# Designing a binder for a polysaccharide pyruvyl transferase domain-containing protein

The target is a polysaccharide pyruvyl transferase domain-containing protein from Alphaproteobacteria.

Target sequence: MSEDLQNQIEHLFRADSTNVGDWYCYPSRYFPFERSDFMDIYDFDETRLGIDIIVGGGGLIANTFNPFLDKLASLKKAGGSLIAWGIGESLNVRVDGGVVLPYASTLPDYLKSFDLVGIRDYGTEYRWVPCASCMLPHFDHDYAITQDVVIYEHKRIPLPIDGLPRRSNGGNDIDETIKFLASAETVVTNSYHGAYWATLLQRKVVCIPNMSKLYRFRHLPVICRASEWRNAMRLTVTYPDALEQCRTANRKFYDDVIDLRVAKVKERASS

Starting binder: DDDDDDDDDSEAKFAQVQDLRRSLQKTQKKYKNGEIDADEFKRELKKLIPIAGEYSDIDLLFFWIEQKARNAYEDVTDE

This is the structural model for those sequences.
């Protein structure tokens, strides 16, 4: 690798500007790197094998992406770092009325080949590092609550609840998305980032698990079937420490990523 | 629609989840306030987890309260 590429880092995630959660999940949006770029994981090619790679965020531990990550791990070169940052599982098996039942799984072996691993799912064998979108400055703003209950739904999986204000996770308008979530005392959602961001805003959350990833938050909102959402509102909790816990985890991981990269540069210079 | 016993059973299970949530919150508050130490907190969570877990494979609210208790246990081990 040329010296010009030694400090370059590539962020691989779903660079999908039609999904606001995916669009705002990658770490270099929030943390400075001297020379960085991002790429949709679908666009990765082997000409990138010699540079430092961050994979994440998002639900990339999934049937769709596991072959890419396994191949990437198998092709890692000396001198390049391979880092997982804020990724988690996403098993989209629907088994009962559109609800994915809880599913126990082990994390894939390819993660053992990564130089540094931070997983957004809580309670795994790896360090917990939630989605870097907790760094959004919106969470430092004090939004007024003006509505009792809103629906925040996945763009492809509408919730069967009528008569309430609603927004989907489509598009990429983060300002309007956070404003919408923050406007409600309670957010009823089947969207990962709907649940995550509403929790960081200290709003009450009722989560309808149309996706398995919705079971794996550290700051777990009440989980129920769509038909139970009104009863579940009597069980909701808030997590006043969640924002700082998430930000602390990401800052510490960033420091370790930088230390790893410095160590790799020194190793290359000494050989 | 089958009979009123289904509705009564559902409300009884919901009340049980409310009691479990209340018990968890009370125990968490005692730990946060220093009234019990980490070892006693873990022992209390170990009592609550299997009670919630009895129905967690068939009822999402029981799964939620079980998992919430397990996350609280994990929080203590990560400090």
């Amino acid at each position: 690798m040329s010296e010009d590429l030694q400090n370059q880092i590539e962020h691989l995630f779903r660079a999908d500007s039609t999904n606001v959660g995916d669009w705002y999940c990658y770490p270099s949006r929030y943390f400075p790197f001297e020379r960085s770029d991002f790429m949709d994981i679908y666009d990765f090619d082997e000409t990138r094998l010699g540079i430092d790679i961050i994979v994440g965020g998002g639900g990339l531990i999934a049937n769709t992406f596991n072959p890419f990550l396994d191949k990437l791990a198998s092709l890692k070169k000396a001198g390049g770092s391979l880092i997982a940052w804020g990724i988690g599982e996403s098993l989209n098996v629907r088994v009962d009325g559109g609800v994915v039942l809880p599913y126990a799984s082990t994390l894939p072996d390819y993660l053992k080949s990564f130089d540094l691993v931070g997983i957004r799912d809580y309670g795994t064998e790896y360090r917990w590092v939630p989605c870097a979108s907790c760094m959004l400055p919106h969470f430092d703003h004090d939004y007024a609550i003006t509505q009792d209950v809103v629906i925040y739904e996945h763009k492809r999986i509408p919730l069967p609840i009528d008569g309430l204000p609603r927004r989907s996770n489509g598009g990429n308008d983060i300002d309007e998305t956070i404003k919408f979530l923050a406007s409600a005392e309670t957010v009823v959602t089947n969207s990962y980032h709907g649940a995550y961001w509403a929790t960081l805003l200290q709003r009450k959350v009722v989560c309808i698990p149309n996706m398995s990833k919705l079971y794996r938050f550290r700051h777990l909102p009440v989980i129920c079937r769509a038909s139970e959402w009104r009863n579940a509102m009597r069980l909701t909790v808030t997590y006043p420490d969640a924002l700082e816990q998430c930000r602390t985890a990401n800052r510490k991981f960033y420091d370790d990523v930088i230390d790893l990269r410095v160590a790799k540069v020194k190793e290359r210079a000494s050989s | 629609d089958d009979d009123d016993d289904d509705d009564d059973d559902s409300e009884a299970k919901f009340a049980q989840v409310q009691d479990l949530r209340r018990s968890l919150q009370k125990t968490q508050k005692k730990y946060k306030n220093g009234e019990i130490d980490a070892d006693e907190f873990k022992r209390e969570l170990k009592k609550l987890i299997p009670i919630a877990g009895e129905y967690s494979d068939i009822d999402l609210l029981f799964f939620w309260i079980e998992q919430k208790a397990r996350n609280a246990y994990e929080d203590v081990t990560d400090e």

Structures and outcomes alike are computed: each verdict is a structure prediction model's reading of the interface, not a laboratory measurement.

## Position 14 and the third helix

Problem: The starting design is the first incumbent. A mutant carries F14Y and R21Y on binder helix 1, with F63Y and E74D on helix 3. Does it beat the incumbent?

Solution: It is predicted to weaken binding, so the incumbent stays. F14 packs on target N231, R234 and L235; Y14 drops L235 but hydrogen-bonds to E228. R21 hydrogen-bonds to the backbone of L235, while Y21 only packs on V237. Y63 keeps P102 and Y215, and D74 keeps Y122 but not G123. The weaker hold on L235 may be the cost, though the mutations are not separated.

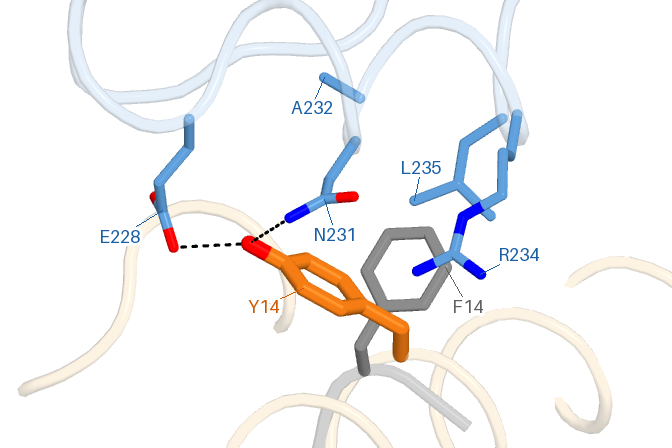
Close-up of F14Y near target E228, N231, A232, R234 and L235, with the old side chain gray, the new one orange and the target's residues blue. Only one of the repeated predictions is pictured each time, with dashes for its possible hydrogen bonds; the text follows the consensus of the predictions, so the two can differ.

Problem: Next, the same incumbent takes F14L and K32Y on helix 1, plus L60F and N71Q on helix 3. What happens?

Solution: Predicted affinity decreases by a large margin, and the incumbent stays. L14 loses N231, and Y32 has no steady contact where K32 just grazed D241. F60 keeps all of L60's contacts, including P102, Y215 and C224, and adds V99. Q71 still packs on Y122 and hydrogen-bonds to the backbone of F217, but no longer to that of R218. These modest changes don't explain so large a drop.

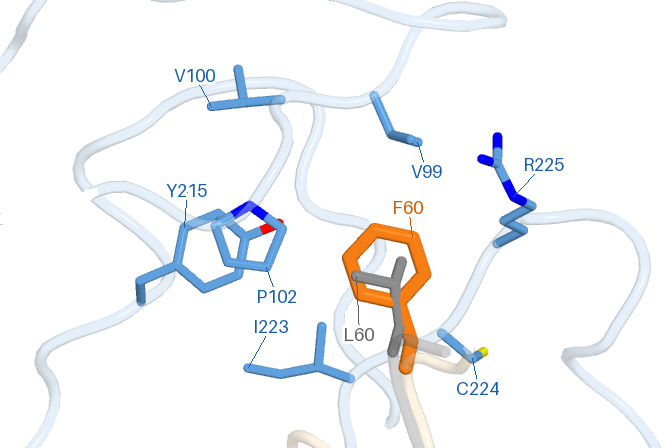
Close-up of L60F with target V99, V100, P102, Y215, I223, C224 and R225.

Problem: Now F14E joins L60H, L61F and E74N, the last three on helix 3. Can charge and polarity do better here?

Solution: This mutant is expected to hurt binding, so the incumbent is kept. E14 gains a salt bridge with R234 but gives up N231 and L235. H60 hydrogen-bonds to Y215, yet loses P102, P209 and R225. F61 reaches further than L61, adding V222, N231 and A232, while N74 loses G123. Perhaps the polar side chains at 14 and 60 give up more nonpolar packing than their new bonds repay.

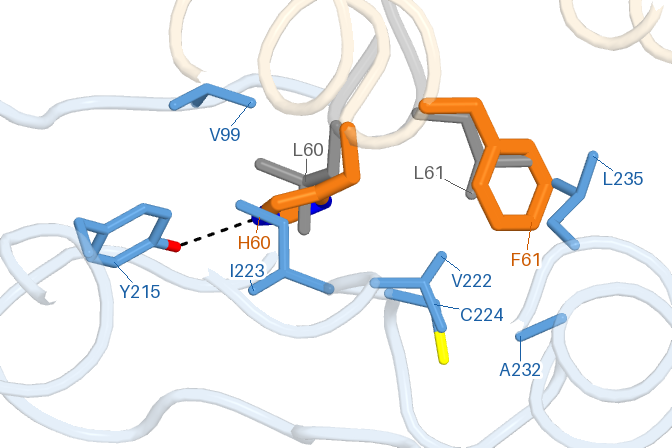
Close-up of L60H and L61F with target V99, Y215, V222, I223, C224, A232 and L235.

Problem: Bulk is the theme of F14W, L60M, E74L and D75W. Does a larger, greasier set of side chains pay off?

Solution: No; the mutant is predicted to impair binding, and the incumbent remains. W14 adds A232 to F14's contacts. M60 gains V99 but loses P102 and Y215, and L74 keeps only Y122. D75 makes a salt bridge with R218 and a hydrogen bond to Y122; W75 packs on both, and on W128 and Q245. One likely cost is that tryptophan has no charge to pair with R218.

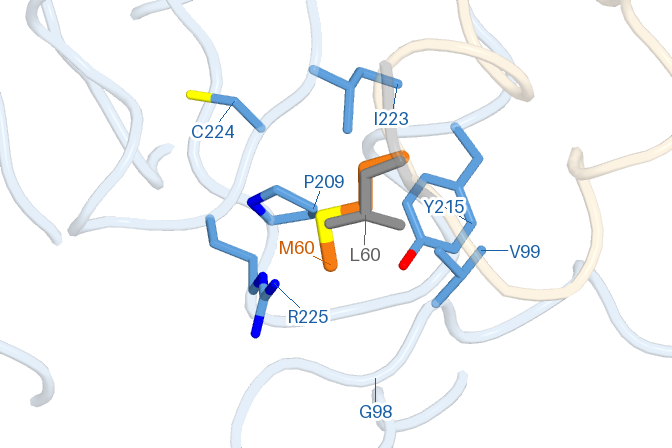
Close-up of L60M with target G98, V99, P209, Y215, I223, C224 and R225.

## The two helices around L235 and R234

Problem: V17F on helix 1 and W64L on helix 3 are tried together. Both positions touch L235 in the incumbent. Is the swap tolerated?

Solution: Binding is predicted to be far weaker, and the incumbent stands. V17 packs on L235, while W64 packs on L220, P221, V222, I223 and L235 and hydrogen-bonds to the backbone of L220 and P221. The mutant's binder cannot be placed reliably, so its new contacts are unreadable and the blame cannot be divided.

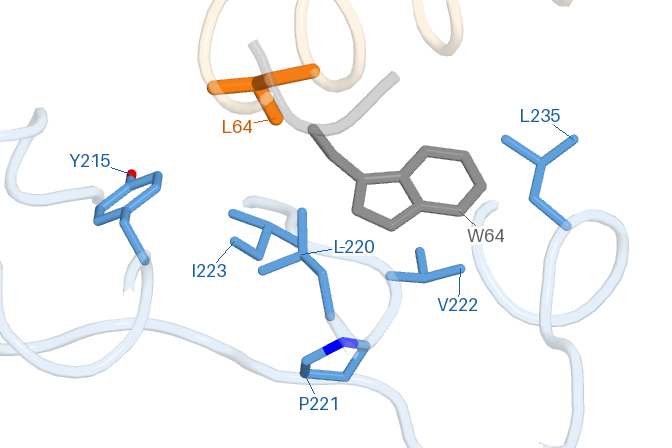
Close-up of W64L with target Y215, L220, P221, V222, I223 and L235.

Problem: F14L returns, this time with only Q18E, one helical turn along. Better or worse than the incumbent?

Solution: Predicted affinity increases, and this mutant becomes the incumbent. L14 keeps N231, R234 and L235. Q18 packs on L235; E18 does too, and adds a salt bridge with R234. Glutamate's negative charge plausibly suits the positive arginine, although F14L was not tested apart from it.

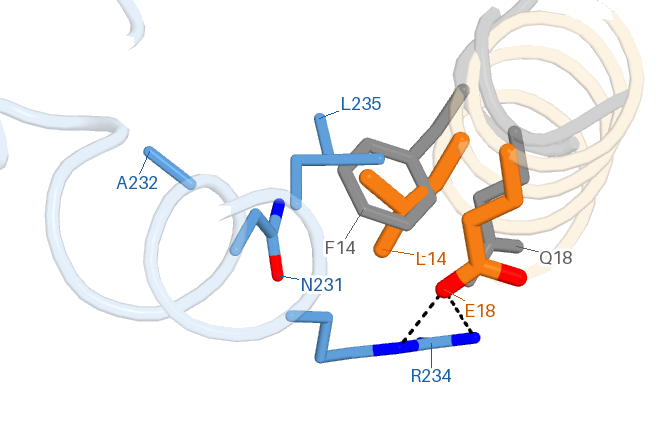
Close-up of F14L and Q18E with target N231, A232, R234 and L235.

Problem: The new incumbent receives E18S and Q25G on helix 1, D59L in the loop and F63M on helix 3. How does it fare?

Solution: It is predicted to weaken binding severely, so the incumbent holds. E18 had its salt bridge with R234, Q25 a slight touch on V237, and F63 its packing on P102 and Y215. D59 sat near E228, a like charge. No trustworthy placement emerges for the mutant. Serine cannot replace glutamate's charge, which may contribute, but four mutations are entangled.

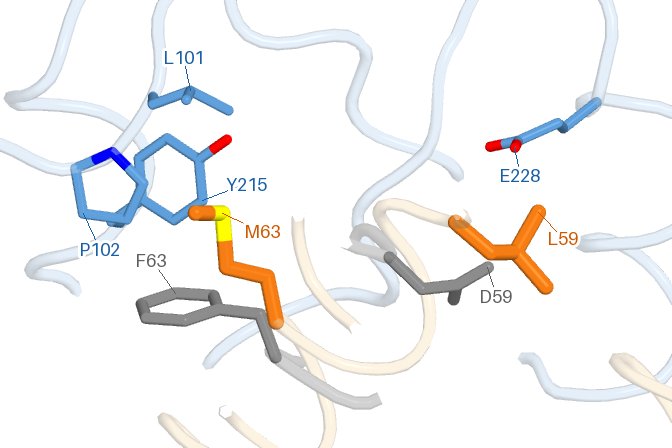
Close-up of F63M and D59L with target L101, P102, Y215 and E228.

## Along the contact helices

Problem: K13G on helix 1 and Q67A on helix 3 both shorten a side chain. Does the incumbent need that reach?

Solution: Apparently so: the mutant is expected to hurt binding, and the incumbent stays. K13 forms a salt bridge with E228, which G13 cannot. Q67 packs on L220, whereas A67 only grazes it. D59 also moves away from E228, a seemingly favorable change. Lost reach at one or both positions may explain the result.

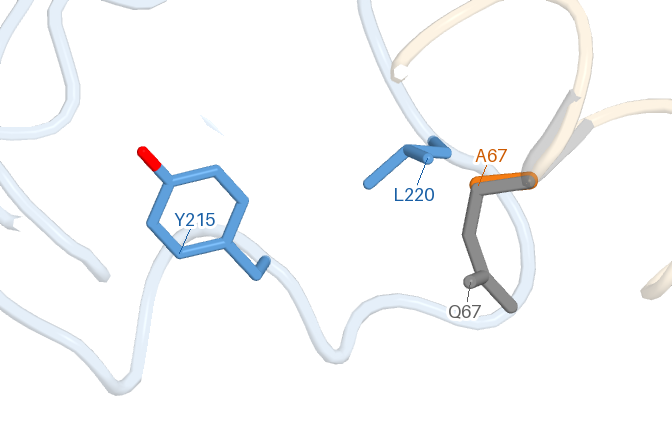
Close-up of Q67A with target Y215 and L220.

Problem: R21Q removes a positive charge from helix 1, while F63Y adds a hydroxyl on helix 3. Does either matter?

Solution: Together they leave predicted affinity about unchanged, and the incumbent is kept. Q21 still packs on L235 and hydrogen-bonds to its backbone, losing only the bond to R234's backbone. Y63 keeps P102 and Y215 and adds I223. Elsewhere, W64 loses its bond to L220's backbone and K68 its packing on V237. The hold on L235 may be what counts at position 21.

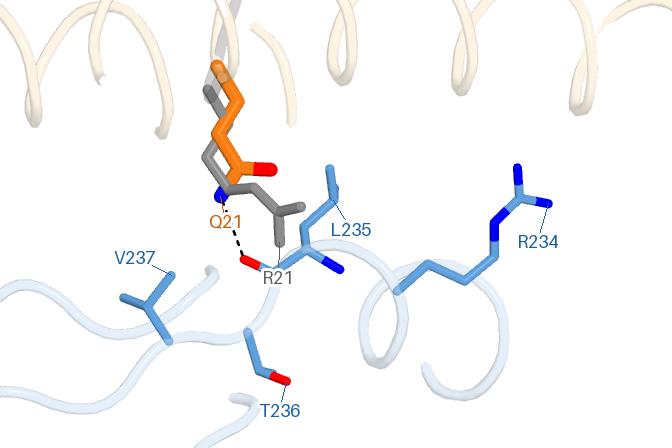
Close-up of R21Q with target R234, L235, T236 and V237.

Problem: F63Y comes back with L61F beside it, plus D2Y and I58G on helices 1 and 2. What is the verdict?

Solution: The mutant is predicted to improve binding and becomes the incumbent. F61 keeps C224 and L235 and adds V222, E228, N231 and A232. Y63 holds P102 and Y215, while positions 2 and 58 have no steady contact before or after. L60 loses P209 and R225. The larger aromatic ring at 61 is the likeliest help, since it covers more of the target, but it is not isolated.

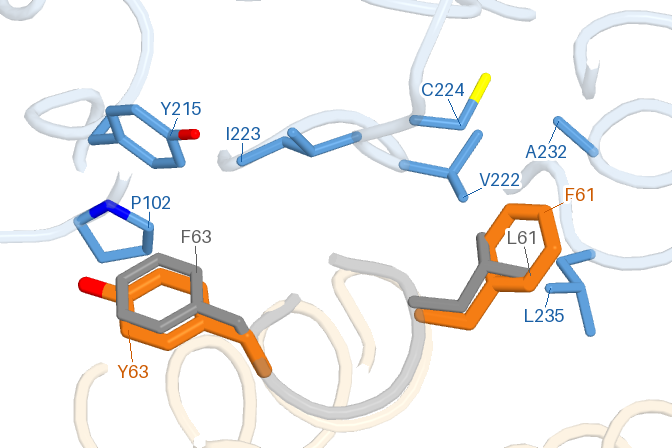
Close-up of L61F and F63Y with target P102, Y215, V222, I223, C224, A232 and L235.

## Position 21 and the far end of helix 3

Problem: The incumbent now takes L14I and R21D on helix 1, and F61Q and E74P on helix 3. Does it survive?

Solution: Predicted affinity decreases sharply, so the incumbent remains. I14 loses N231. D21 loses its hydrogen bonds to the target backbone, L235's included. Q61 bonds to the backbone of I223 but keeps only L235 of F61's packing. P74 merely brushes Y122, and neighboring D75 loses its hydrogen bonds to Y122. Proline tends to disrupt helices, which may account for that last loss.

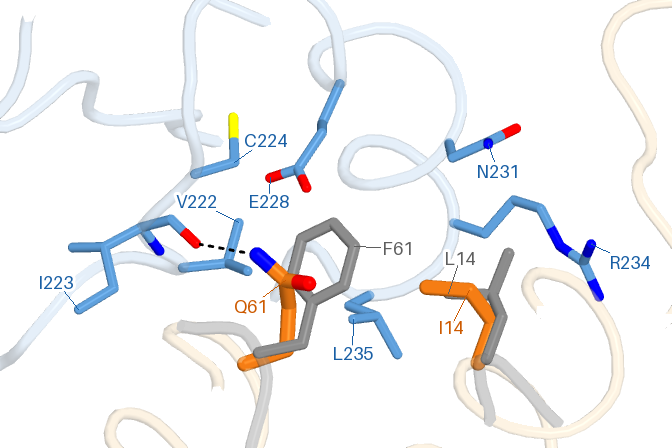
Close-up of F61Q and L14I with target V222, I223, C224, E228, N231, R234 and L235.

Problem: R21Q is paired with W64T, which trades a large aromatic for a small polar side chain. Is the tryptophan needed?

Solution: Binding is predicted to stay about level, and the incumbent is not replaced. Q21 keeps its bond to L235's backbone. T64 packs only on V222, losing L220, P221, L235 and V237, but hydrogen-bonds to the backbone of I223. K68 gains L220 and loses its bond to Y239. The new bond at 64 may offset some of the lost packing.

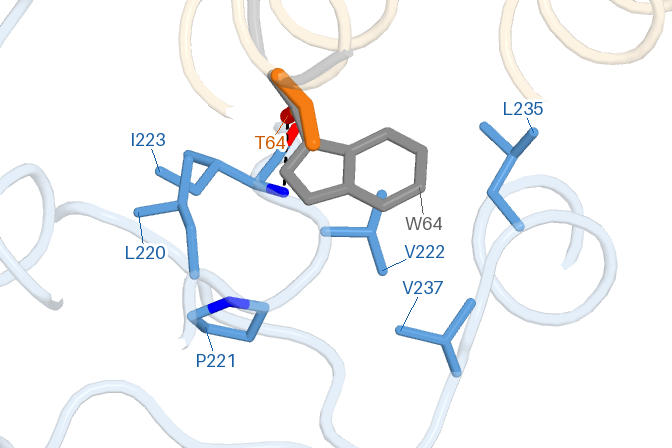
Close-up of W64T with target L220, P221, V222, I223, L235 and V237.

Problem: The same R21Q and W64T are joined by K68R and E74I, again on the incumbent. Do the additions change the answer?

Solution: They do: this mutant is predicted to strengthen binding and becomes the incumbent. K68 packs on V237 and hydrogen-bonds to Y239. R68 keeps both, packs on L220 and adds hydrogen bonds to the backbone of L220 and L235. I74 packs on Y122, as E74 did. L14 and E18 lose L235. Because R21Q and W64T alone were neutral, the gain probably comes from K68R, E74I or both.

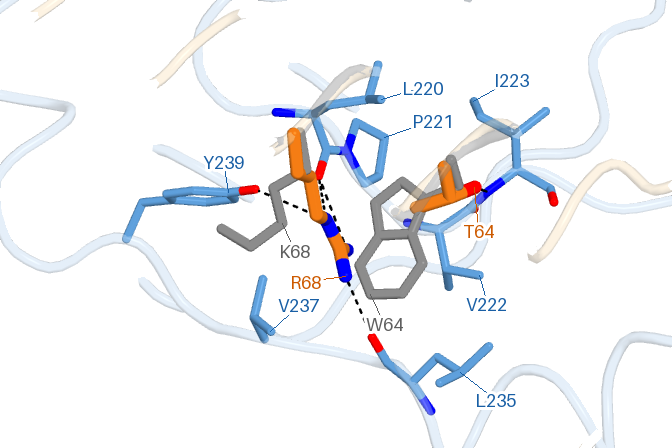
Close-up of W64T and K68R with target L220, P221, V222, I223, L235, V237 and Y239.

Problem: L14Q, D57W, R68T and N71Y alter helices 1, 2 and 3 at once. Can the incumbent absorb them?

Solution: It cannot: binding is predicted to be far weaker, and the incumbent stays. L14 packs on N231 and R234, R68 has its bonds to L220, L235 and Y239, and N71 packs on Y122 and bonds to the backbone of F217 and R218. D57 touches nothing steadily. The mutant gives no dependable placement. Threonine is too short to match arginine's reach, a possible factor among four.

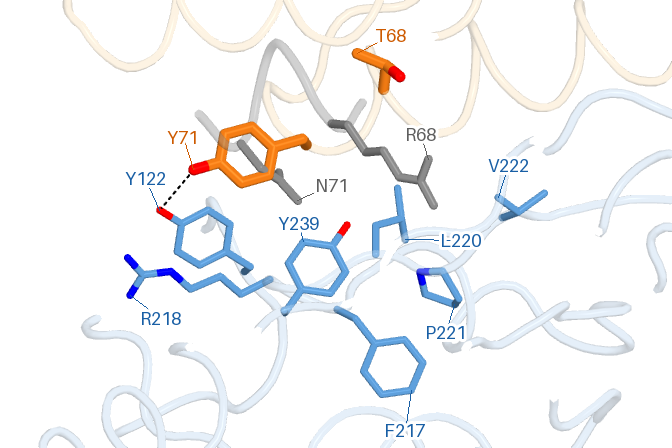
Close-up of N71Y and R68T with target Y122, F217, R218, L220, P221, V222 and Y239.

## The whole interface

The overall best is the mutant with R21Q, W64T, K68R and E74I, built on the two earlier gains. It is predicted to bind far better than the starting design.

Final binder: DYDDDDDDDSEAKLAQVEDLQRSLQKTQKKYKNGEIDADEFKRELKKLIPIAGEYSDGDLFFYTIEQRARNAYIDVTDE

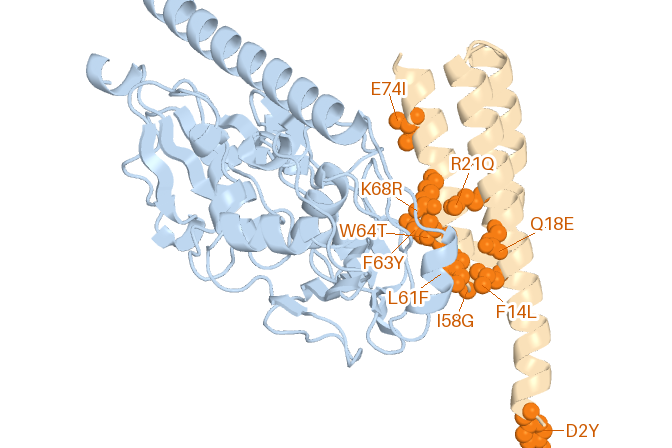
The whole final complex, with the target pale blue, the binder pale orange and the side chains that differ from the start shown as orange spheres.

## What this target wants from a binder

The predictions favor two helices working together. On helix 1, they favor leucine at 14 against N231 and R234, and an acid at 18 to pair with R234. Position 21 wants a side chain that hydrogen-bonds to L235's backbone: arginine and glutamine do, while tyrosine and aspartate lose that bond in weaker mutants.

On helix 3, leucine at 60 outlasts phenylalanine, histidine and methionine, though each came with other mutations. A broad aromatic at 61 and a phenylalanine or tyrosine at 63 suit the nonpolar surface. Threonine is tolerated at 64, and arginine at 68 looks promising. Q67, N71 and D75 are best kept, for L220, for Y122 and the nearby backbone, and for R218 respectively.

What to avoid, with the doubt that grouped mutations leave: shortened side chains at 13 and 67, proline at 74, and the loss of D75's charge.